# Binder mutations at the surface of a bacterial lipoprotein

A phenylalanine on one helix of the target, a bacterial lipoprotein, is the landmark of this site, and side chains from several parts of a 94-residue minibinder gather around it. All the structures and binding effects described here are computed, not measured.

Target: MSALLRNSGVLLLALGLAACQPPEPPVLAPAAKATTQPVQQAANDDLDPMARTPIVDAPSEEGTSGDDAPAVASVALDHAGDVLVGQHMTDLKALGPWKAQGAKEFFEGDCEYYDGKGLPPGVSMMTDDDRVVRFDLKPGDEPELPVEQPGPFGLRIGMTRAQAMAQFPKPPVSSPHAYDGDQGEYLTWQDPGSDLGIRLELFEGKVTRMYWGTSDAIELIEGCA

Starting binder: MKEKIELDASNPEDLERLARLAEEDPEALVILVIDGMSPEEALEILFEVPGELKVLVELPPDAREDEIELRRKLDKVPGKESSIFFRRREERKR

This is the structural model for those sequences.
């Protein structure tokens, strides 16, 4: 068989993500008064400080290579970067171009995924009848590199279950993964003040993907399929 | 209604056609049927699908575990512009 040709113009490295910037806690931290970073959590007997503190790319002013640092974008239950849940695709032209993944044509329905540089790295958006309903974040091309783009609440691909549980505003609902038996789990959190929520998928105790948006959309565990 | 091209992943002539579609008609909608093939074999084919093709992988009704494995492994290595969807064929009872 002839080998299929692949696009070699882009190597696998485009997806490195920088750390997120969590909001500053205004707490009684004993830090000096400068409220620069969130309180460091490393300290004491805790066995695993945050595996990754909110990271600035090391801004080595000393002989820094010319590598572009990957950027992360702001996310919350109602948006990813500048894209908002509820926006119609016609209102998103300035953030385009958008590439449809093809779900509408394959499944003959209203559900579609789009990719585009107007979204944070590693994020796709799901639309229903051309309106944004959810965002999906999943691992990039380099499986050994961390996924730097956070989800809402600072949730990250690769977190342990305990790390993820600590990030939710209130405890999420746990349920068995539809396909994985005891190896897989959903953690679902619904915002009580809106119709928005987030679902994490865990496999063997680690977050492997997440999606957030409207309550109905985050229940679609197979996406547009 | 756009025509979907159905190809059988175990058929060498269909794999050659898949390779040609990437150059000749990258907007084609391809249904790639995978049947009787291990997930490892299927992944080797799917890793070589050009990123610009739109592909729906169709699996037999009893391939739930294979679908899950394929989805997980492809989630770690998405083609840059490839969109690969999955569907299991519905089993018809008589």
């Amino acid at each position: 068989m002839s080998a299929l040709l692949r696009n070699s113009g882009v190597l696998l490295l485009a997806l490195g993500l920088a750390a997120c910037q969590p909001p500053e806690p205004p707490v009684l931290a004993p830090a000096a008064k400068a409220t620069t970073q969130p309180v460091q959590q490393a300290a004491n007997d805790d066995l695993d400080p945050m595996a990754r503190t909110p990271i600035v790319d090391a801004p080595s002013e000393e002989g820094t290579s010319g590598d572009d640092a990957p950027a992360v974008a702001s996310v919350a239950l109602d948006h990813a970067g500048d894209v908002l849940v509820g926006q119609h695709m016609t209102d998103l032209k300035a953030l385009g171009p958008w590439k449809a993944q093809g779900a509408k044509e394959f499944f003959e329905g209203d559900c579609e995924y789009y990719d585009g540089k107007g979204l944070p790295p590693g994020v796709s958006m799901m639309t229903d009848d051309d309106r944004v309903v959810r965002f999906d974040l999943k691992p990039g091309d380099e499986p050994e590199l961390p996924v730097e783009q956070p989800g809402p609440f600072g949730l990250r691909i690769g977190m342990t279950r305990a790390q993820a549980m600590a990030q939710f505003p209130k405890p999420p609902v746990s349920s068995p993964h539809a396909y994985d038996g005891d190896q897989g789990e959903y953690l679902t959190w619904q915002d009580p003040g809106s119709d928005l929520g987030i679902r994490l998928e865990l496999f063997e105790g680690k977050v492997t993907r997440m999606y957030w948006g409207t309550s109905d959309a985050i229940e679609l565990i197979e996406g547009c399929a | 209604m756009k025509e979907k091209i159905e190809l059988d992943a175990s058929n060498p002539e269909d794999l050659e056609r898949l390779a040609r579609l990437a150059e000749e008609d990258p907007e084609a909608l391809v249904i790639l049927v995978i049947d009787g093939m291990s997930p490892e074999e299927a992944l080797e084919i799917l890793f070589e699908v050009p990123g610009e093709l739109k592909v729906l992988v169709e699996l037999p009704p009893d391939a739930r575990e294979d679908e899950i494995e394929l989805r997980r492994k492809l989630d770690k290595v998405p083609g840059k512009e490839s969109s690969i969807f999955f569907r299991r064929r519905e089993e018809r009872k008589r």

That residue is target Phe106, surrounded by the binder's Lys4, Leu29, Lys54, Leu56 and Phe85. The binder's third helix covers a more polar patch, where its Ile68 rests on target Tyr179 and its Arg72 and Asp75 pair with target Asp180 and Arg209. Each variant mutates the parent sequence, meaning the best binder so far.

Variant 1. M37I+D75R changes a loop methionine with no lasting target contact and reverses the charge of the aspartate paired with target Arg209. Here's what the mutations do: they raise predicted affinity. The binder shifts, and its Arg75 lies against target Tyr179 and Arg209, forming a salt bridge to target Glu201. Binder Glu81 picks up target Lys138 and Arg209, perhaps offsetting the repulsion between the arginines. D75R is the likelier cause, though it is not tested alone. Both mutations carry forward.

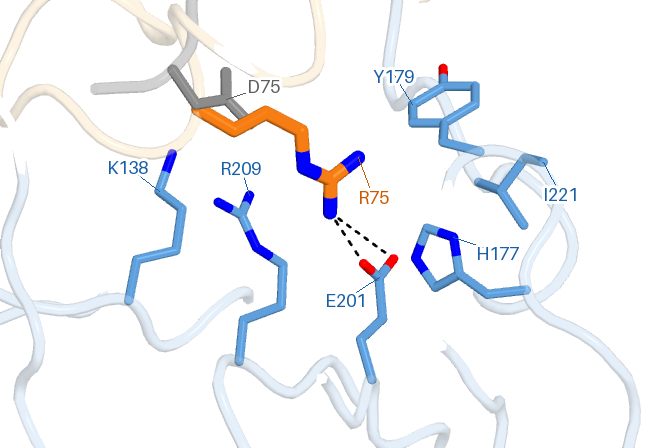
D75R, with the old side chain gray, the new one orange, and target residues including Tyr179, Glu201 and Arg209 blue. Only one of the repeated predictions is pictured each time, with dashes for its possible hydrogen bonds; the text counts only contacts that most of the models share.

Variant 2. K54V replaces a loop lysine that hydrogen-bonds to the backbone of target Ala100 and leans on target Gln101 and Phe106. Applied to the parent sequence, it is predicted to disfavor binding and is dropped. Valine keeps only the Phe106 contact, and binder Lys4 loses its salt bridge to target Glu108. Lysine's reach and polar tip probably both matter.

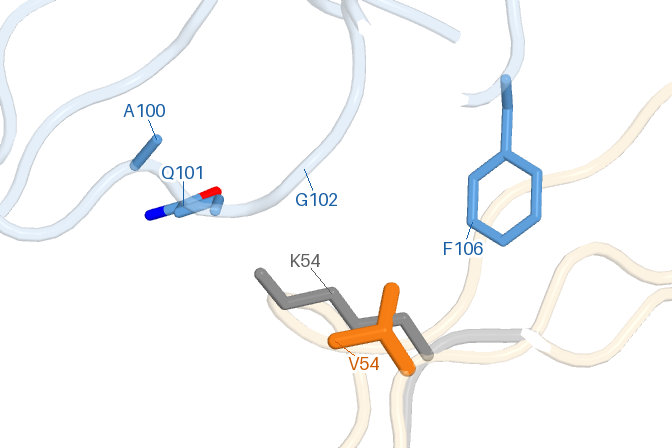
K54V beside target Ala100, Gln101 and Phe106.

Variant 3. L15F+K54L changes the same lysine, along with a first-helix leucine that grazes target Val10. The pair likely makes a looser binder than the parent sequence, by prediction, and is set aside. Binder Phe15 finds no stable partner, and Leu54 touches only target Phe106. Leucine is larger than valine but equally unable to donate the side-chain hydrogen bond, which may explain the loss.

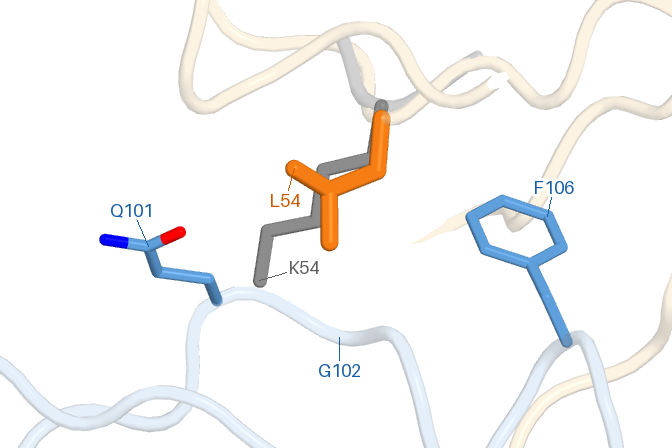
K54L near target Gln101 and Phe106, with the old binder superimposed on the new pose.

Variant 4. S82F puts an aromatic ring in place of a loop serine that brushes target Gln101. With this mutation, the binder is expected to bind more strongly, and it joins the parent sequence. Yet binder Phe82 makes no persistent target contact, and binder Phe85 slips off target Gly102 as the pose moves. The contacts do not explain the gain.

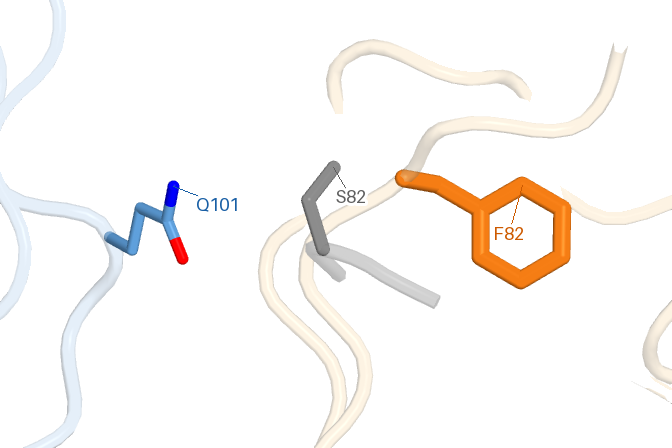
S82F beside target Gln101.

Variant 5. E44F+R71I alters a second-helix glutamate with no regular partner and the third helix's Arg71, which lies on target Tyr179, pairs with target Glu222 and hydrogen-bonds to the backbone of target Ala225. The computed effect is a steep fall in affinity, with no reliable bound arrangement, so the parent sequence stands. Isoleucine cannot reproduce arginine's polar contacts, making R71I the main suspect.

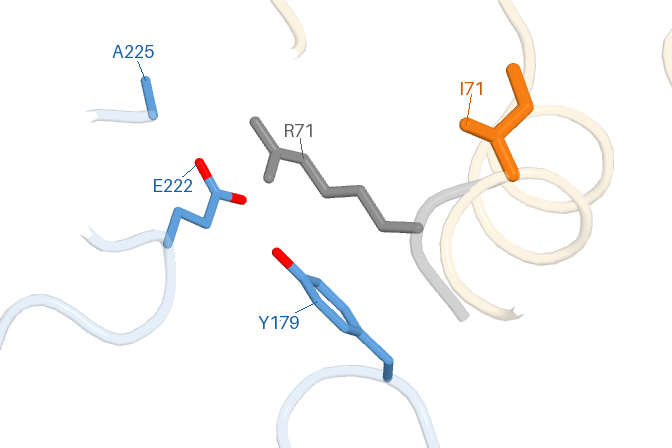
R71I overlaid on the earlier pose, with target Tyr179, Glu222 and Ala225.

Variant 6. P12S+L15S+K54M+K73W includes just one interface residue, binder Lys54, which meets target Ala100, Gln101 and Phe106. In the model, the set strongly disfavors binding and is discarded. The binder cannot be placed with confidence. Methionine has roughly lysine's length without its amino group, but changes to the binder's first and third helices could also disturb the fold.

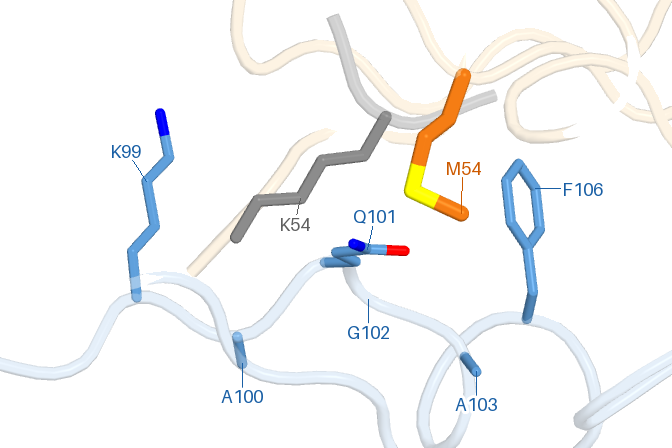
K54M among target Lys99, Ala100, Gln101 and Phe106.

Variant 7. R71I+S83Y removes the arginine engaging target Tyr179, Glu222 and Ala225, and enlarges a loop serine that skims target Gln101. The predicted result is a far looser binder with no settled position, and it is not kept. R71I is common to this variant and variant 5, which strengthens the case for arginine without isolating it.

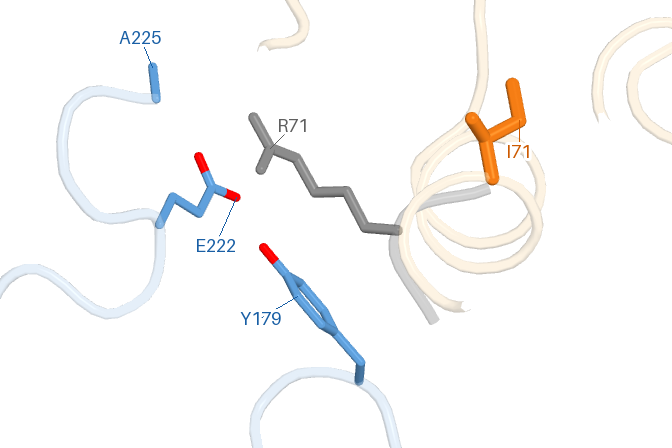
R71I placed on the earlier pose, near target Tyr179, Glu222 and Ala225.

Variant 8. P61E replaces a loop proline that has no sustained contact with the target. So mutated, the binder is expected to bind about as strongly, and the parent sequence stays. The pose moves, but binder Glu61 finds no partner either, so its charge presumably sits in solvent.

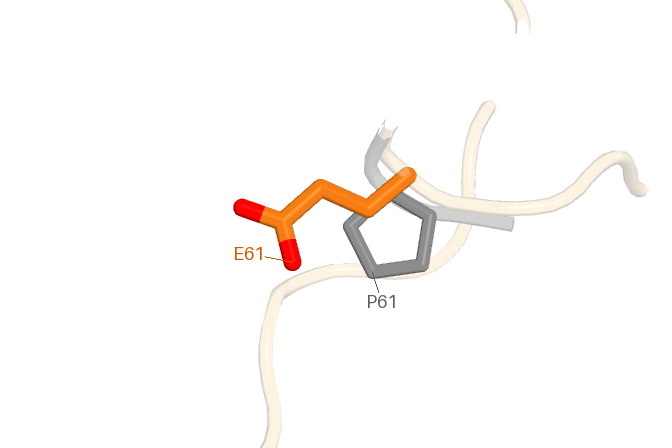
P61E, with no target residue near enough to draw.

Variant 9. L29W+R75L changes a strand leucine resting on target Glu105 and Phe106, and the arginine that meets target Tyr179, Glu201, Arg209 and, in this parent sequence, the backbone of target Ile221. Together they sharply lower predicted affinity and are rejected. No dependable pose emerges. Tryptophan may crowd the target helix, while leucine cannot pair with Glu201; either could be responsible.

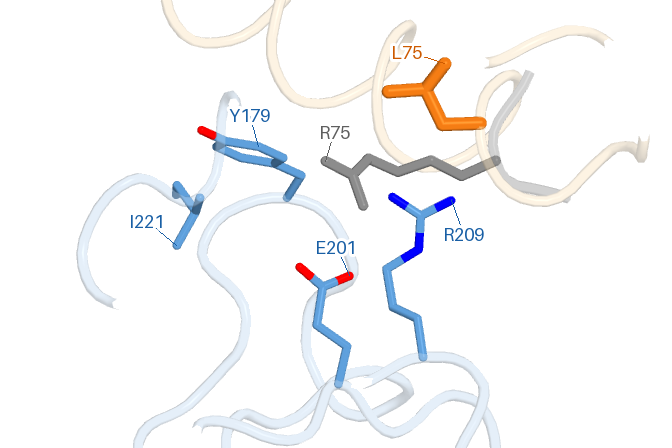
R75L with target Tyr179, Glu201, Arg209 and Ile221.

Variant 10. L29D+E41D makes the leucine against target Glu105 and Phe106 acidic, and shortens a second-helix glutamate outside the interface. Applied to the parent sequence, the pair heavily disfavors modelled binding, leaves the pose uncertain and is dropped. L29D is the probable cause, since it would put a carboxylate against an aromatic ring and beside another acid.

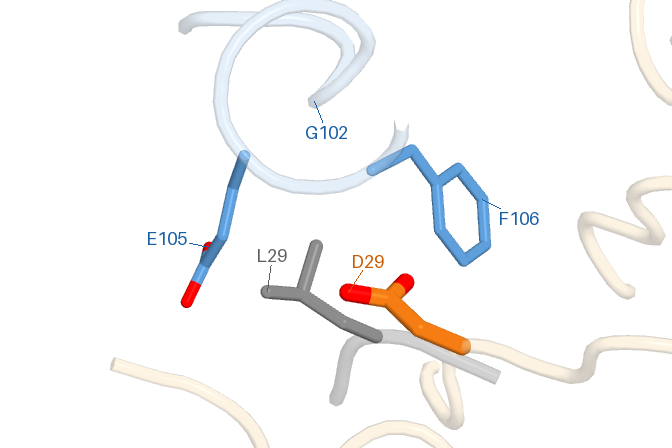
L29D beside target Gly102, Glu105 and Phe106.

Variant 11. E16F+R71K+R75M+R87M replaces an unengaged first-helix glutamate, the arginines paired with target Glu222 and Glu201, and a strand arginine bonded to the backbone of target Phe106. The prediction is a much looser binder, which goes no further. There is no trustworthy complex to inspect, but losing so much polar anchoring at once is a plausible reason.

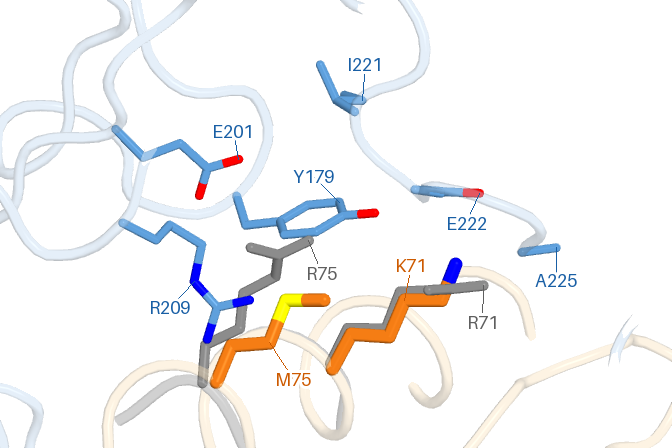
R75M and R71K overlaid on the earlier pose, with target Tyr179, Glu201, Arg209 and Glu222.

Variant 12. L15F+E16D changes neighbors on the first helix, neither in steady contact with the target. With these mutations, the binder is predicted to hold about as strongly, so the parent sequence is unchanged. Neither new side chain engages the target. This tolerance suggests that K54L drives the loss in variant 3.

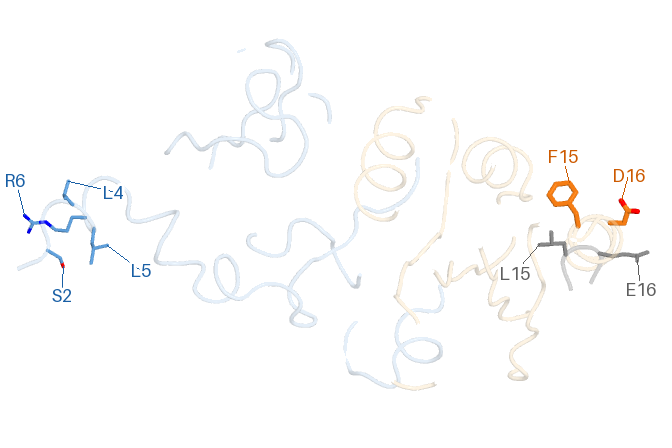
L15F and E16D near target Ser2, Leu4, Leu5 and Arg6.

Variant 13. L43A+V49P+R72K+F82S involves one residue in regular contact, binder Arg72 on target Tyr179, and undoes the earlier S82F. Here's what the set does: it raises computed affinity, and all four mutations carry forward. Binder Lys72 stays on Tyr179, Ser82 settles against target Gln101, and binder Phe85 regains target Gly102. The binder may simply sit better, perhaps helped indirectly by its Ala43 or Pro49, but no single mutation can be credited.

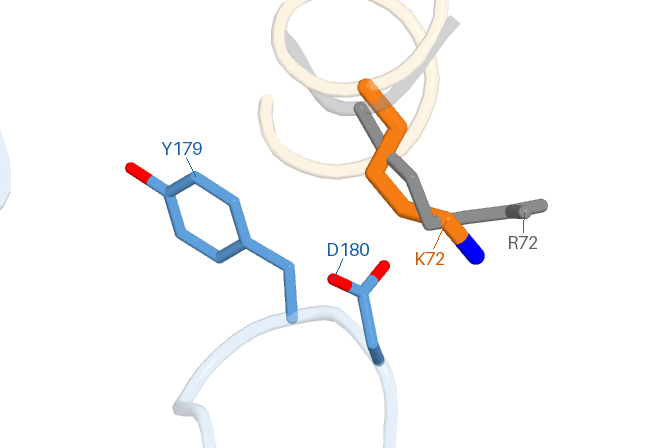
R72K beside target Tyr179 and Asp180, with the old binder superimposed on the new pose.

Variant 14. R71K+R75A+F85L+K93E changes the arginines on target Tyr179, an unengaged lysine near the C-terminus, and the strand phenylalanine nestled among target Gln101, Gly102, Ala103, Phe106, Phe107 and Ala225. The combination is predicted to disfavor binding severely and is discarded. Binder Lys71 holds nothing steadily, Ala75 only grazes target Pro143, and binder Leu85 retains just target Ala103, Phe106 and Phe107. Binder Arg64, Lys72 and Ser82 also lose their partners. Both patches erode, and positive charge alone seems insufficient at position 71.

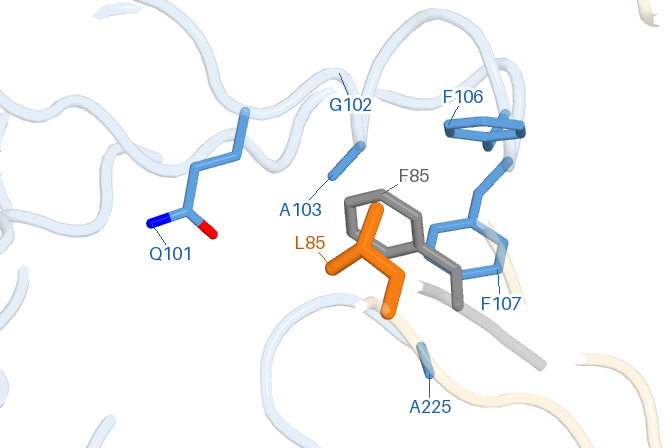
F85L among target Gln101, Ala103, Phe106, Phe107 and Ala225.

Variant 15. K72V replaces the third-helix lysine lying against target Tyr179. With this mutation alone, the binder is expected to bind far less strongly, so lysine stays. No convincing pose remains. Arginine and lysine can both lay a long chain on the ring, whereas valine probably falls short, and its branching may also weaken the helix.

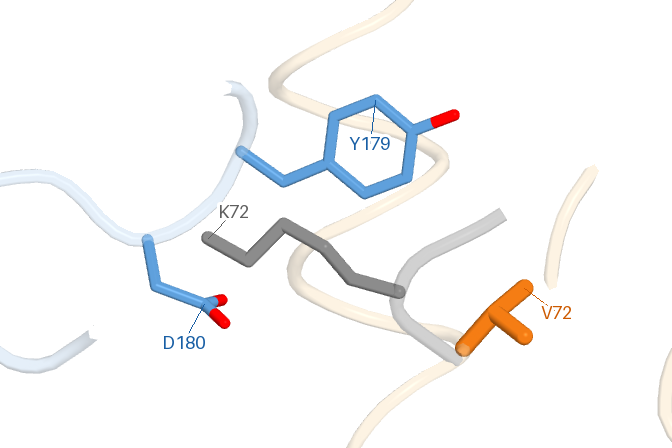
K72V overlaid on the earlier pose, with target Tyr179 and Asp180.

Variant 16. I37M+P49V+K72R+R75D restores starting residues at two noncontacting loop positions, at the lysine on target Tyr179, and at the arginine paired with target Glu201. In the model this makes a looser binder than the parent sequence, which is retained. Binder Arg72 and Asp75 recover salt bridges to target Asp180 and Arg209, but Asp75 misses Tyr179 and sits near the like charge of Glu201. Binder Lys4 and Glu81 lose their salt bridges. Read with variant 1, this points toward arginine at 75, though position 37 changes both times.

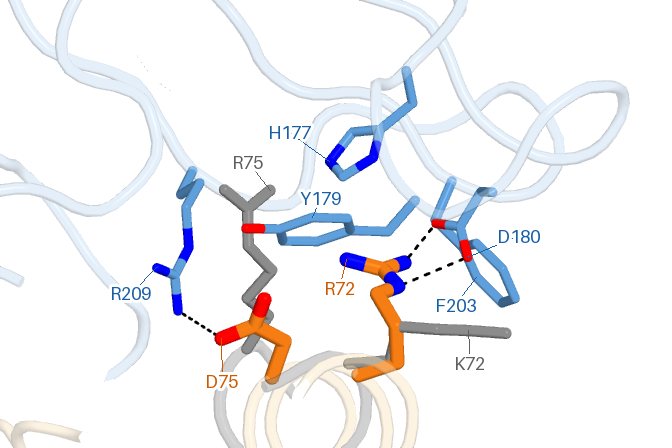
R75D and K72R near target Tyr179, Asp180 and Arg209, with the old binder superimposed on the new pose.

Variant 17. V55M lengthens a third-strand valine in glancing contact with target Phe106. It leaves predicted affinity essentially unchanged and is not adopted. Methionine also only skims the ring, so this position appears peripheral despite lying between binder Lys54 and Leu56.

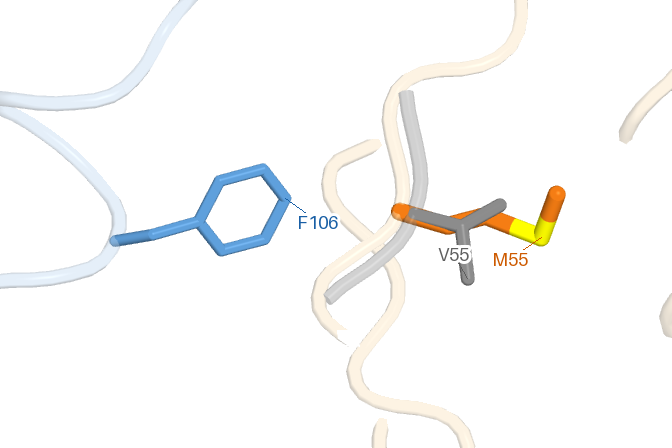
V55M beside target Phe106.

Variant 18. L56D+R75K+P78I+E91N changes the strand leucine on target Phe106 and Phe107, the arginine paired with target Glu201, a loop proline against target Asp141 and Pro143, and an unengaged glutamate. Applied to the parent sequence, the set greatly disfavors computed binding, gives no reliable placement and is dropped. Burying aspartate against phenylalanines is an obvious liability, though R75K and P78I may contribute.

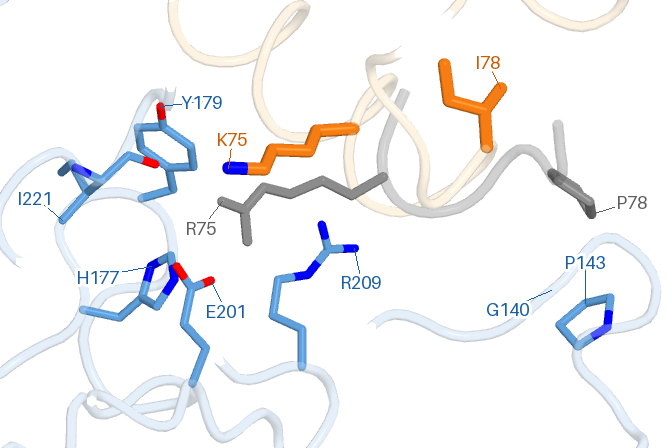
R75K and P78I overlaid on the earlier pose, with target Pro143, Tyr179, Glu201 and Arg209.

The best design overall is variant 13, which differs from the start by M37I+L43A+V49P+R72K+D75R. It is predicted to bind far better than the starting binder, with a confidently modelled interface.

Final binder: MKEKIELDASNPEDLERLARLAEEDPEALVILVIDGISPEEAAEILFEPPGELKVLVELPPDAREDEIELRKKLRKVPGKESSIFFRRREERKR

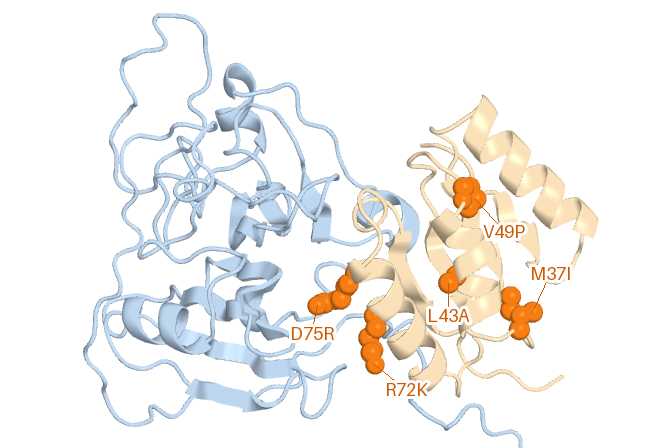
The final complex, with the target pale blue, the binder pale orange, and side chains that differ from the start as orange spheres.

The predictions favor a binder that covers two patches. Around target Phe106 and Phe107, they favor hydrophobic strand residues, with leucines at binder positions 29 and 56 and phenylalanine at 85. Lysines line the rim, with binder Lys54 reaching the backbone of target Ala100 and binder Lys4 pairing with target Glu108. Around target Tyr179, they favor long, basic side chains on the binder's third helix: Arg71, Lys72 and Arg75 all lie against the tyrosine, while the arginines also reach target Glu222 and Glu201.

The predictions argue against acids facing the phenylalanines, a purely hydrophobic residue at binder position 54, and short or nonpolar replacements at 71, 72 and 75. Single mutations support this at 54 and 72, while the other preferences are inferred from contacts and combined changes. Binder positions 15, 16, 55 and 61 accept some substitutions with little predicted effect.